# Redesigning a minibinder against the antitoxin YezG

The starting design is a 64-residue minibinder that lays a strand and a helix against antitoxin YezG from Eubacteriales.

Target sequence: MIDESKLTKYYSEIAGKLDEIIPVKWDKISMYAEEVGDVSSVSFYYYTDNCMELHHSGDISEEYNVDEEIFDSLTDELIAINKKLWLEFRNAGESTWCSLTFNLDCNWKFKAKFAYERDNEIGRLEREIRWAYDELGIVPEDEYERELLEEYLKEQGKSL

Starting binder: MMTRLELLRRAAEIVIERMREEGKADEDFGIEVDENGEITFYGSMEQAAEAPVLFEEILRELEQ

Structure prediction before any mutation:
């Protein structure tokens, strides 16, 4: 049986950690976390300036001149919280999710989306590209990444 | 015989109804099941923590 009080705790800790990692005032956050075998990963997008500016977590160190070791340590802490949430589902004797989407707005309202299946024939980058488009409408600036997205959409009968 | 997707959607409906009956659902609470069987719980953190617990319980009952 999943422990409701632990889920509430971990949701709060995820939100608090995201707020700590982002060095500026934000309007919305969308986090993507994966648990694949023994590998855990996380990235997120966030919006600033009344949702006029979009940012990726991977650019925080360079964009705001944040010490990279500090950023990495905070990211590791976020990964650890996501793993505890994942283990709560796993330890309940149920099948557990492969990825988590965590959306949070500045009024601290949120959604948690759990995906139990993953396309294992593509890599982590390509999964994130598909996720970012489906969740946020983001089109990569990099030409190679954009071509990957275009092929994905073509398979769905869509185009950019 | 219900498909897997139909089963998930029925479980979501039952959870929403029960939470409304208990006064724990408001206009911001919801559960969505997409075409791929991905499940979204949204609302307050307390609602999104309680709903998965109830969802698994109900789903287990429906599969019997």
């Amino acid at each position: 049986m999943i422990d409701e009080s632990k889920l509430t705790k971990y949701y709060s800790e995820i939100a608090g950690k995201l707020d700590e990692i982002i060095p500026v005032k934000w309007d919305k956050i969308s986090m993507y976390a994966e648990e694949v075998g023994d590998v855990s990963s996380v990235s997120f997008y966030y919006y600033t300036d009344n949702c006029m500016e979009l940012h990726h977590s991977g650019d925080i160190s360079e964009e705001y001149n944040v010490d990279e070791e500090i950023f990495d340590s905070l990211t590791d802490e976020l990964i650890a919280i996501n793993k505890k949430l994942w283990l709560e589902f796993r330890n309940a004797g149920e099948s557990t999710w492969c990825s988590l989407t965590f959306n949070l707005d500045c009024n601290w309202k949120f959604k948690a989306k759990f995906a139990y299946e993953r396309d294992n024939e593509i890599g982590r980058l390509e999964r994130e590209i598909r996720w970012a488009y489906d969740e946020l409408g983001i089109v990569p600036e990099d030409e190679y990444e954009r071509e990957l997205l275009e092929e994905y959409l073509k398979e769905q009968g869509k185009s950019l | 015989m219900m498909t897997r997707l139909e089963l998930l959607r029925r479980a979501a409906e039952i959870v929403i109804e029960r939470m409304r009956e208990e006064g724990k659902a408001d206009e911001d609470f919801g559960i969505e099941v997409d075409e791929n069987g991905e499940i979204t719980f949204y609302g307050s953190m307390e609602q999104a923590a309680e709903a998965p617990v109830l969802f698994e319980e109900i789903l287990r009952e429906l599969e019997q």

The binder's second strand pairs with a target strand, with backbone hydrogen bonds running from binder I39, F41 and G43 to target F114, A112 and F110. Its second helix rests on the target's N-terminal region, including L7, T8 and Y11. Binder D28 and E38 form salt bridges with target K109 and K113.

All structures and binding outcomes here are computed, and none has been tested experimentally. Each mutant is built on and compared with the reference, the best design up to that point.

## A48->V

The A48->V replacement enhances predicted affinity. In the binder's second helix, valine keeps alanine's contacts with target Y11 and F110, and probably fills the space beside these rings more fully. Binder D34 also gains a salt bridge with target K113. This mutant becomes the reference.

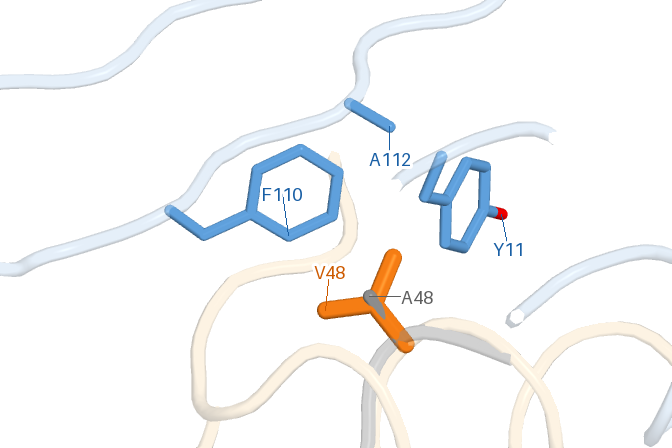
A48->V near target Y11, F110 and A112, with the old side chain gray, the new one orange and target residues blue. Dashes in these pictures mark polar contacts in a single prediction; some don't hold up in repeat predictions, and the text doesn't count them.

## M45->F

The modelled effect of M45->F on binding is favorable. On the same helix, phenylalanine retains methionine's contacts with target Y11, S12 and F110 and adds A15. A rigid, nonpolar ring plausibly suits this aromatic groove between the target's helix and sheet. F45 is carried forward.

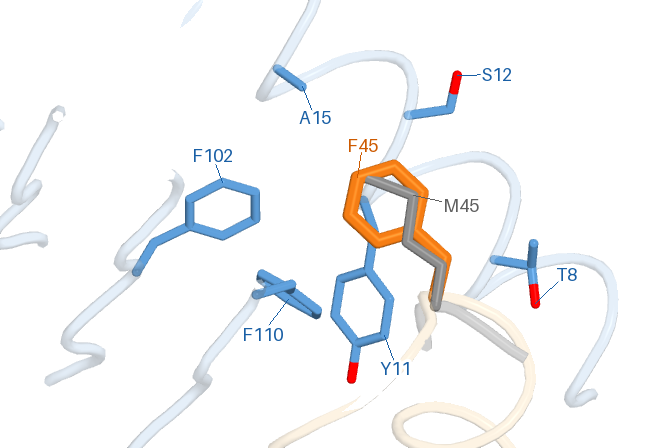
M45->F among target Y11, S12, A15 and F110.

## E38->Y

For this binder, E38->Y is predicted to hinder binding severely. On the pairing strand, glutamate lies against target K113 and A115 and forms a salt bridge with the lysine. With tyrosine, no reliable bound arrangement emerges, perhaps because the ring is too bulky here. E38 stays.

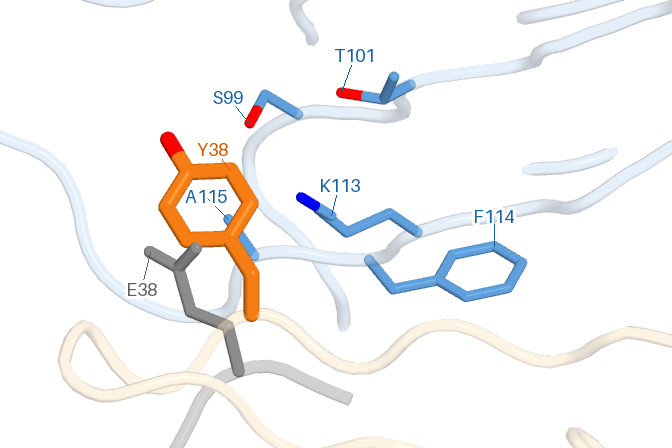
E38->Y beside target K113, F114 and A115.

## F45->Y and V48->A

Introduced together, F45->Y and V48->A greatly impair predicted binding. Both reference residues touch target Y11 and F110, whereas the mutant cannot be placed with confidence. Tyrosine may force a hydroxyl into nonpolar surroundings while alanine gives up packing, but their shares cannot be separated. Neither is kept.

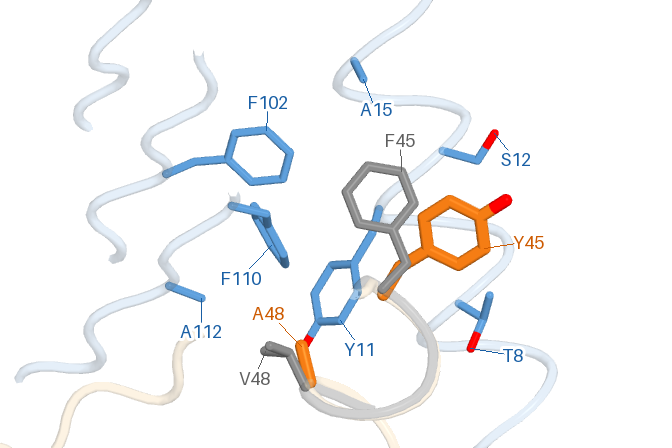
F45->Y and V48->A laid onto the earlier design's pose, near target Y11, A15 and F110.

## D28->Q

According to the model, D28->Q likely has little effect on binding. This binder loop loses its salt bridge with target K109, and glutamine finds no lasting partner. The charge pair therefore seems to contribute little. The reference keeps D28.

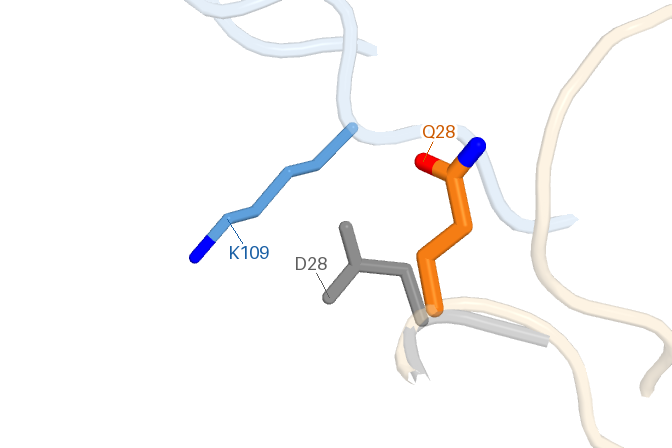
D28->Q near target K109.

## D28->E and G43->L

For D28->E with G43->L, the computed verdict is a large loss, with no dependable pose. Glutamate preserves the charge facing target K109. Leucine adds bulk at the end of the binder's strand, where glycine hydrogen-bonds to the backbone of target F110. Crowding there is plausible, though neither replacement is tested alone. Both are dropped.

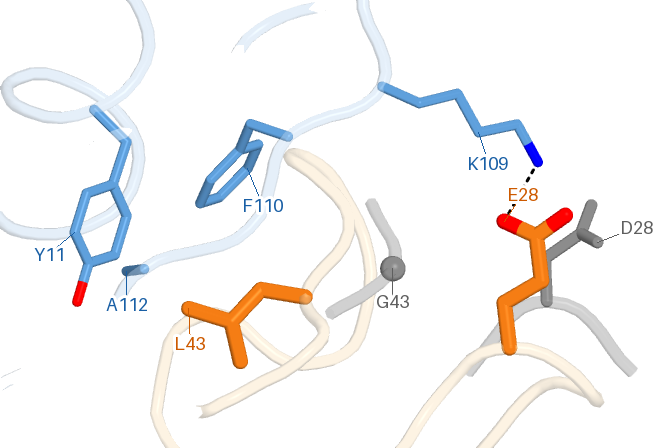
G43->L and D28->E near target Y11, K109 and F110.

## Y42->E

The Y42->E replacement raises predicted affinity. Both side chains extend from the binder's strand to lie against target K111. A negative charge may complement that lysine, although no salt bridge appears. Binder F45 also gains contact with target L104. The reference now includes E42.

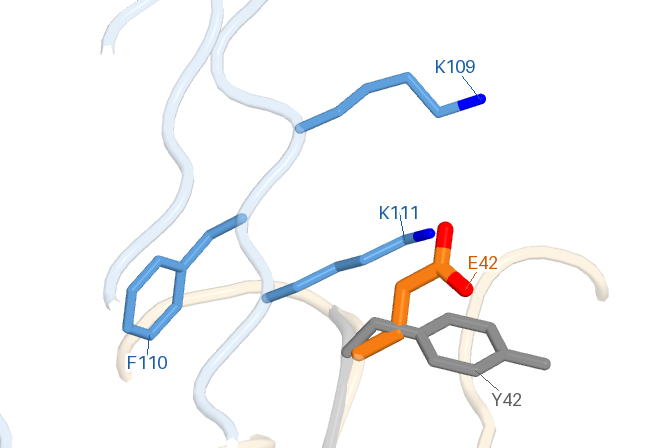
Y42->E beside target K109, F110 and K111.

## E38->R

The modelled effect of E38->R is strongly unfavorable. Arginine keeps contact with target A115 but loses K113, as does binder D34. Farther along, the hydrogen bond from binder G43 to target F110 disappears. A long, positive side chain beside a lysine may unsettle the strand pairing. The reference is unchanged.

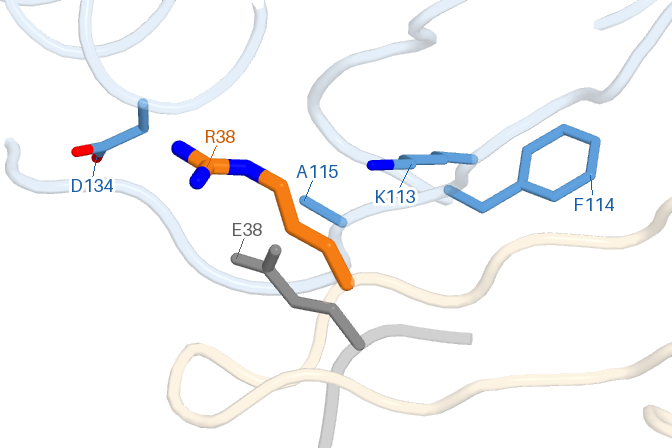
E38->R near target K113, A115 and D134.

## E38->V

For this binder, E38->V is predicted to help binding. Valine touches only target A115, giving up the salt bridge with K113 but also escaping a like-charge encounter with target E135. Binder I39 and P52 gain contacts with target Y116 and F89, respectively.

The salt bridge is thus dispensable. Compared with tyrosine and arginine, valine probably benefits from being compact and well suited to strands. V38 is carried forward.

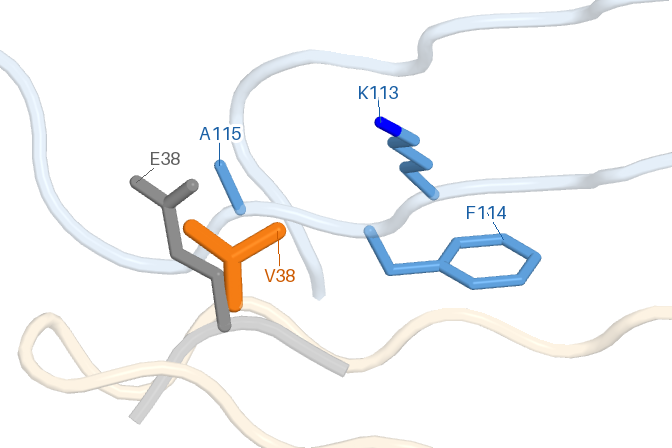
E38->V beside target K113, F114 and A115.

## E56->H

Introducing E56->H leaves predicted binding about the same. Glutamate, late in the binder's second helix, sits close to the like-charged target E94. Histidine hydrogen-bonds to E94 and also touches target I2. The contacts look more complementary, and they do not explain the lack of a gain. E56 stays.

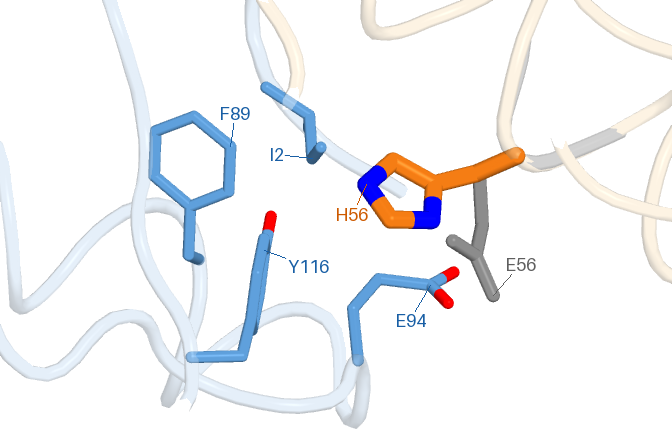
E56->H among target I2, F89, E94 and Y116.

## F41->Y

The model suggests that F41->Y makes little difference to binding. Either ring on the binder's strand rests against target F114, and the backbone bond to target A112 persists. Binder T40 loses contact with target K111. The hydroxyl seems tolerated but finds no target partner, and F41 remains.

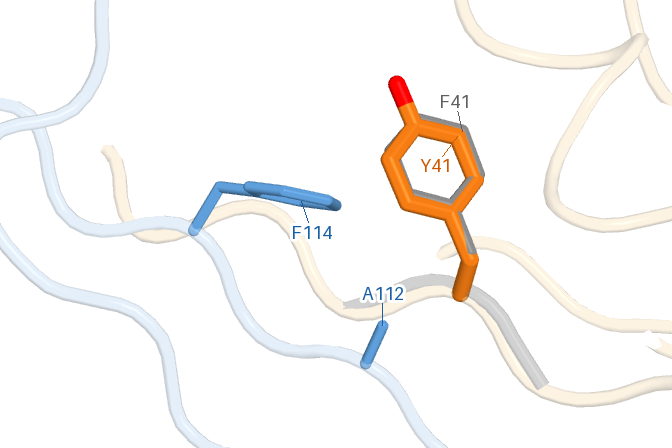
F41->Y beside target A112 and F114.

## L8->M and P52->V

For L8->M with P52->V, the computed verdict is a gain. In the binder's first helix, leucine has no consistent target contact, while methionine reaches target Y116. In the second, proline touches target F89, while valine also meets L7 and F114. Binder R4 gains a hydrogen bond to target S95, and binder V48 loses its backbone bond to target Y11.

Broader nonpolar packing may help, as may removing proline from a helix, but neither replacement can be credited alone. Both enter the reference.

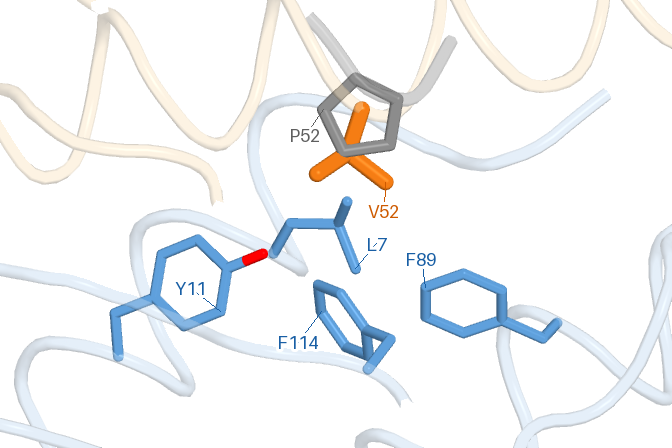
P52->V among target L7, Y11, F89 and F114.

## E56->A

The E56->A replacement is roughly neutral for predicted affinity. In this reference, glutamate touches target I2, F89 and E94 and hydrogen-bonds to Y116. Alanine retains only the E94 contact. Relief from charge repulsion may offset the losses, or, as histidine also suggests, the position may matter little. E56 is retained.

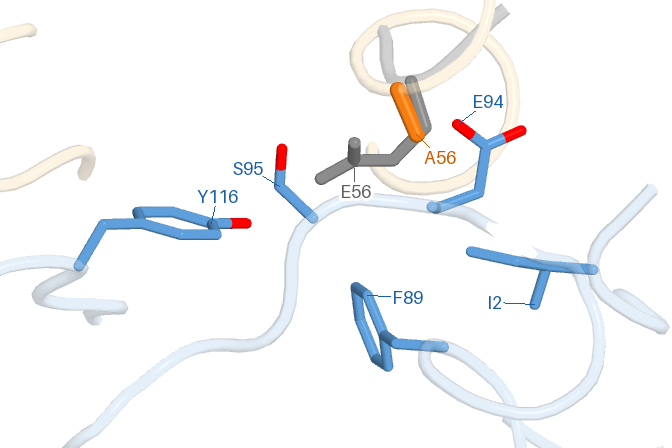
E56->A near target I2, F89, E94 and Y116.

## E42->G

The modelled effect of E42->G is essentially nil. Glutamate lies against target K111, whereas glycine only grazes F110 and K111. This weakens the charge explanation for Y42->E: shedding the tyrosine may matter more than adding an acid. The reference keeps E42.

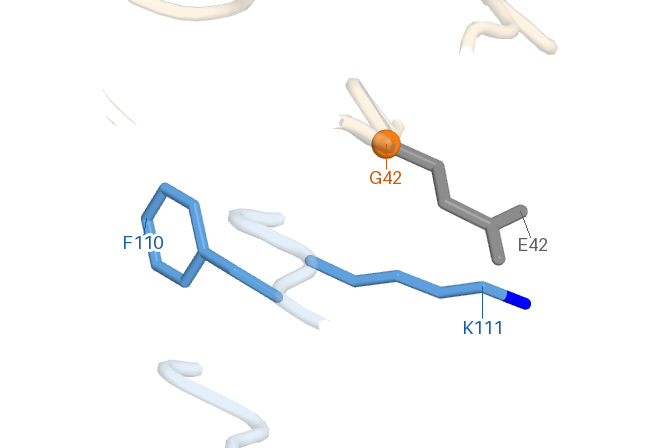
E42->G beside target F110 and K111.

## F45->L

For this binder, F45->L is predicted to hinder binding. Leucine still touches target Y11, S12 and F110 but loses A15, F102, L104 and W108. Like methionine, it is nonpolar yet apparently fills the groove less well than phenylalanine. F45 stays.

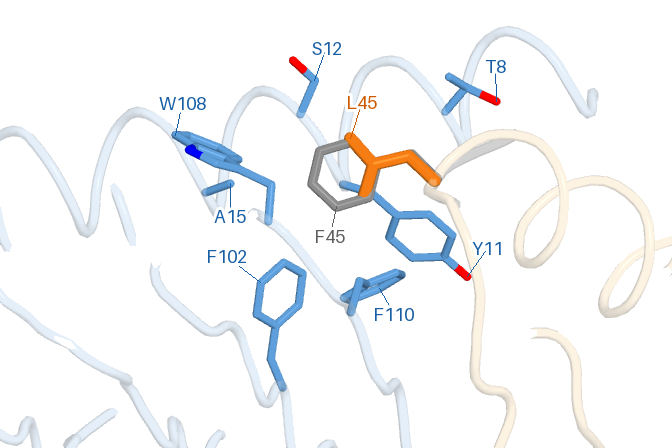
F45->L among target Y11, A15, F102, W108 and F110.

## I39->T and E57->K

Introduced together, I39->T and E57->K leave predicted binding much as it is. On the binder's strand, threonine keeps the backbone bond to target F114 but loses isoleucine's packing against it. On the helix, lysine touches target M1 just as glutamate does. Both positions seem tolerant, although opposing effects could cancel. Neither replacement is adopted.

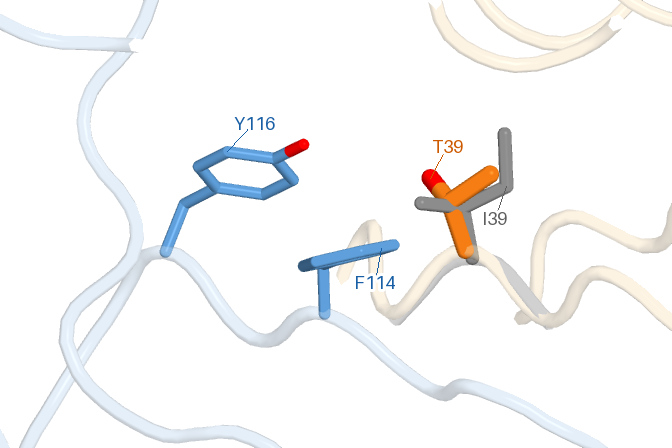
I39->T near target F114 and Y116.

## V48->L

According to the model, V48->L likely diminishes binding. Leucine keeps target Y11 and F110 and adds A112, but binder A49 loses target Y11 and binder E57 loses target M1. The longer side chain may nudge the helix out of place. With alanine apparently too small, valine seems the best fit, and it remains.

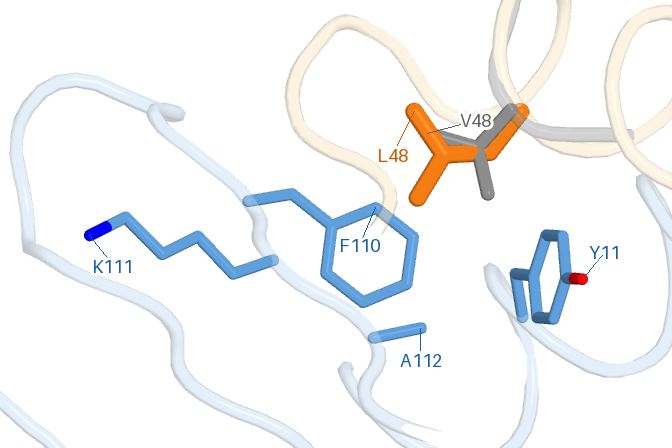
V48->L among target Y11, F110 and A112.

## V53->F

For V53->F, the computed verdict is neutral. Valine, on the binder's second helix, touches target M1, I2 and E4, while phenylalanine keeps only M1 and I2. The target's N-terminus seems to accommodate the ring without benefiting from it. The reference keeps V53.

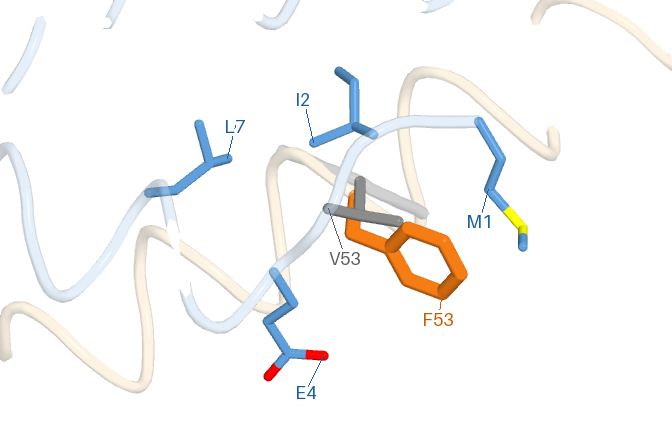
V53->F near target M1, I2, E4 and L7.

## The best design

The best design comes from the L8->M and P52->V mutant, which also carries E38->V, Y42->E, M45->F and A48->V. Its interface is confidently modelled, and its predicted binding is far better than the starting design's.

Final binder: MMTRLELMRRAAEIVIERMREEGKADEDFGIEVDENGVITFEGSFEQVAEAVVLFEEILRELEQ

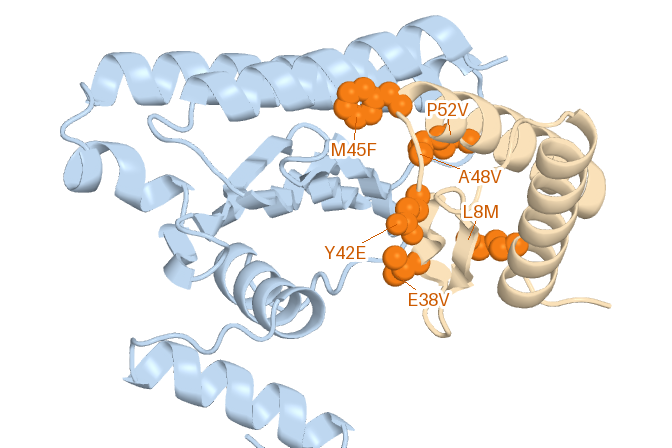
The whole final complex, with the target pale blue, the binder pale orange and side chains that differ from the start as orange spheres.

## What this target wants from a binder

The predictions favor a strand paired through binder positions 39, 41 and 43 with target F114, A112 and F110, beside a helix that supplies well-fitted nonpolar side chains. On that helix, phenylalanine at 45 reaches across the groove lined by target Y11, F102 and F110, and valine at 48 does better than alanine or leucine. Valine at 52 and methionine at 8, supported only as a pair, extend the packing to target L7, F114 and Y116.

Along the binder's strand, the predictions favor compact valine at 38, an aromatic ring at 41, and glutamate or glycine over tyrosine at 42. Binder positions 28, 53 and 56 appear more forgiving, and the salt bridges from 28 and 38 seem dispensable.

The predictions argue against tyrosine or arginine at binder position 38, and against leucine at 45 or 48. Tyrosine at 45 and leucine at 43 also warrant caution, although each is seen only alongside another replacement.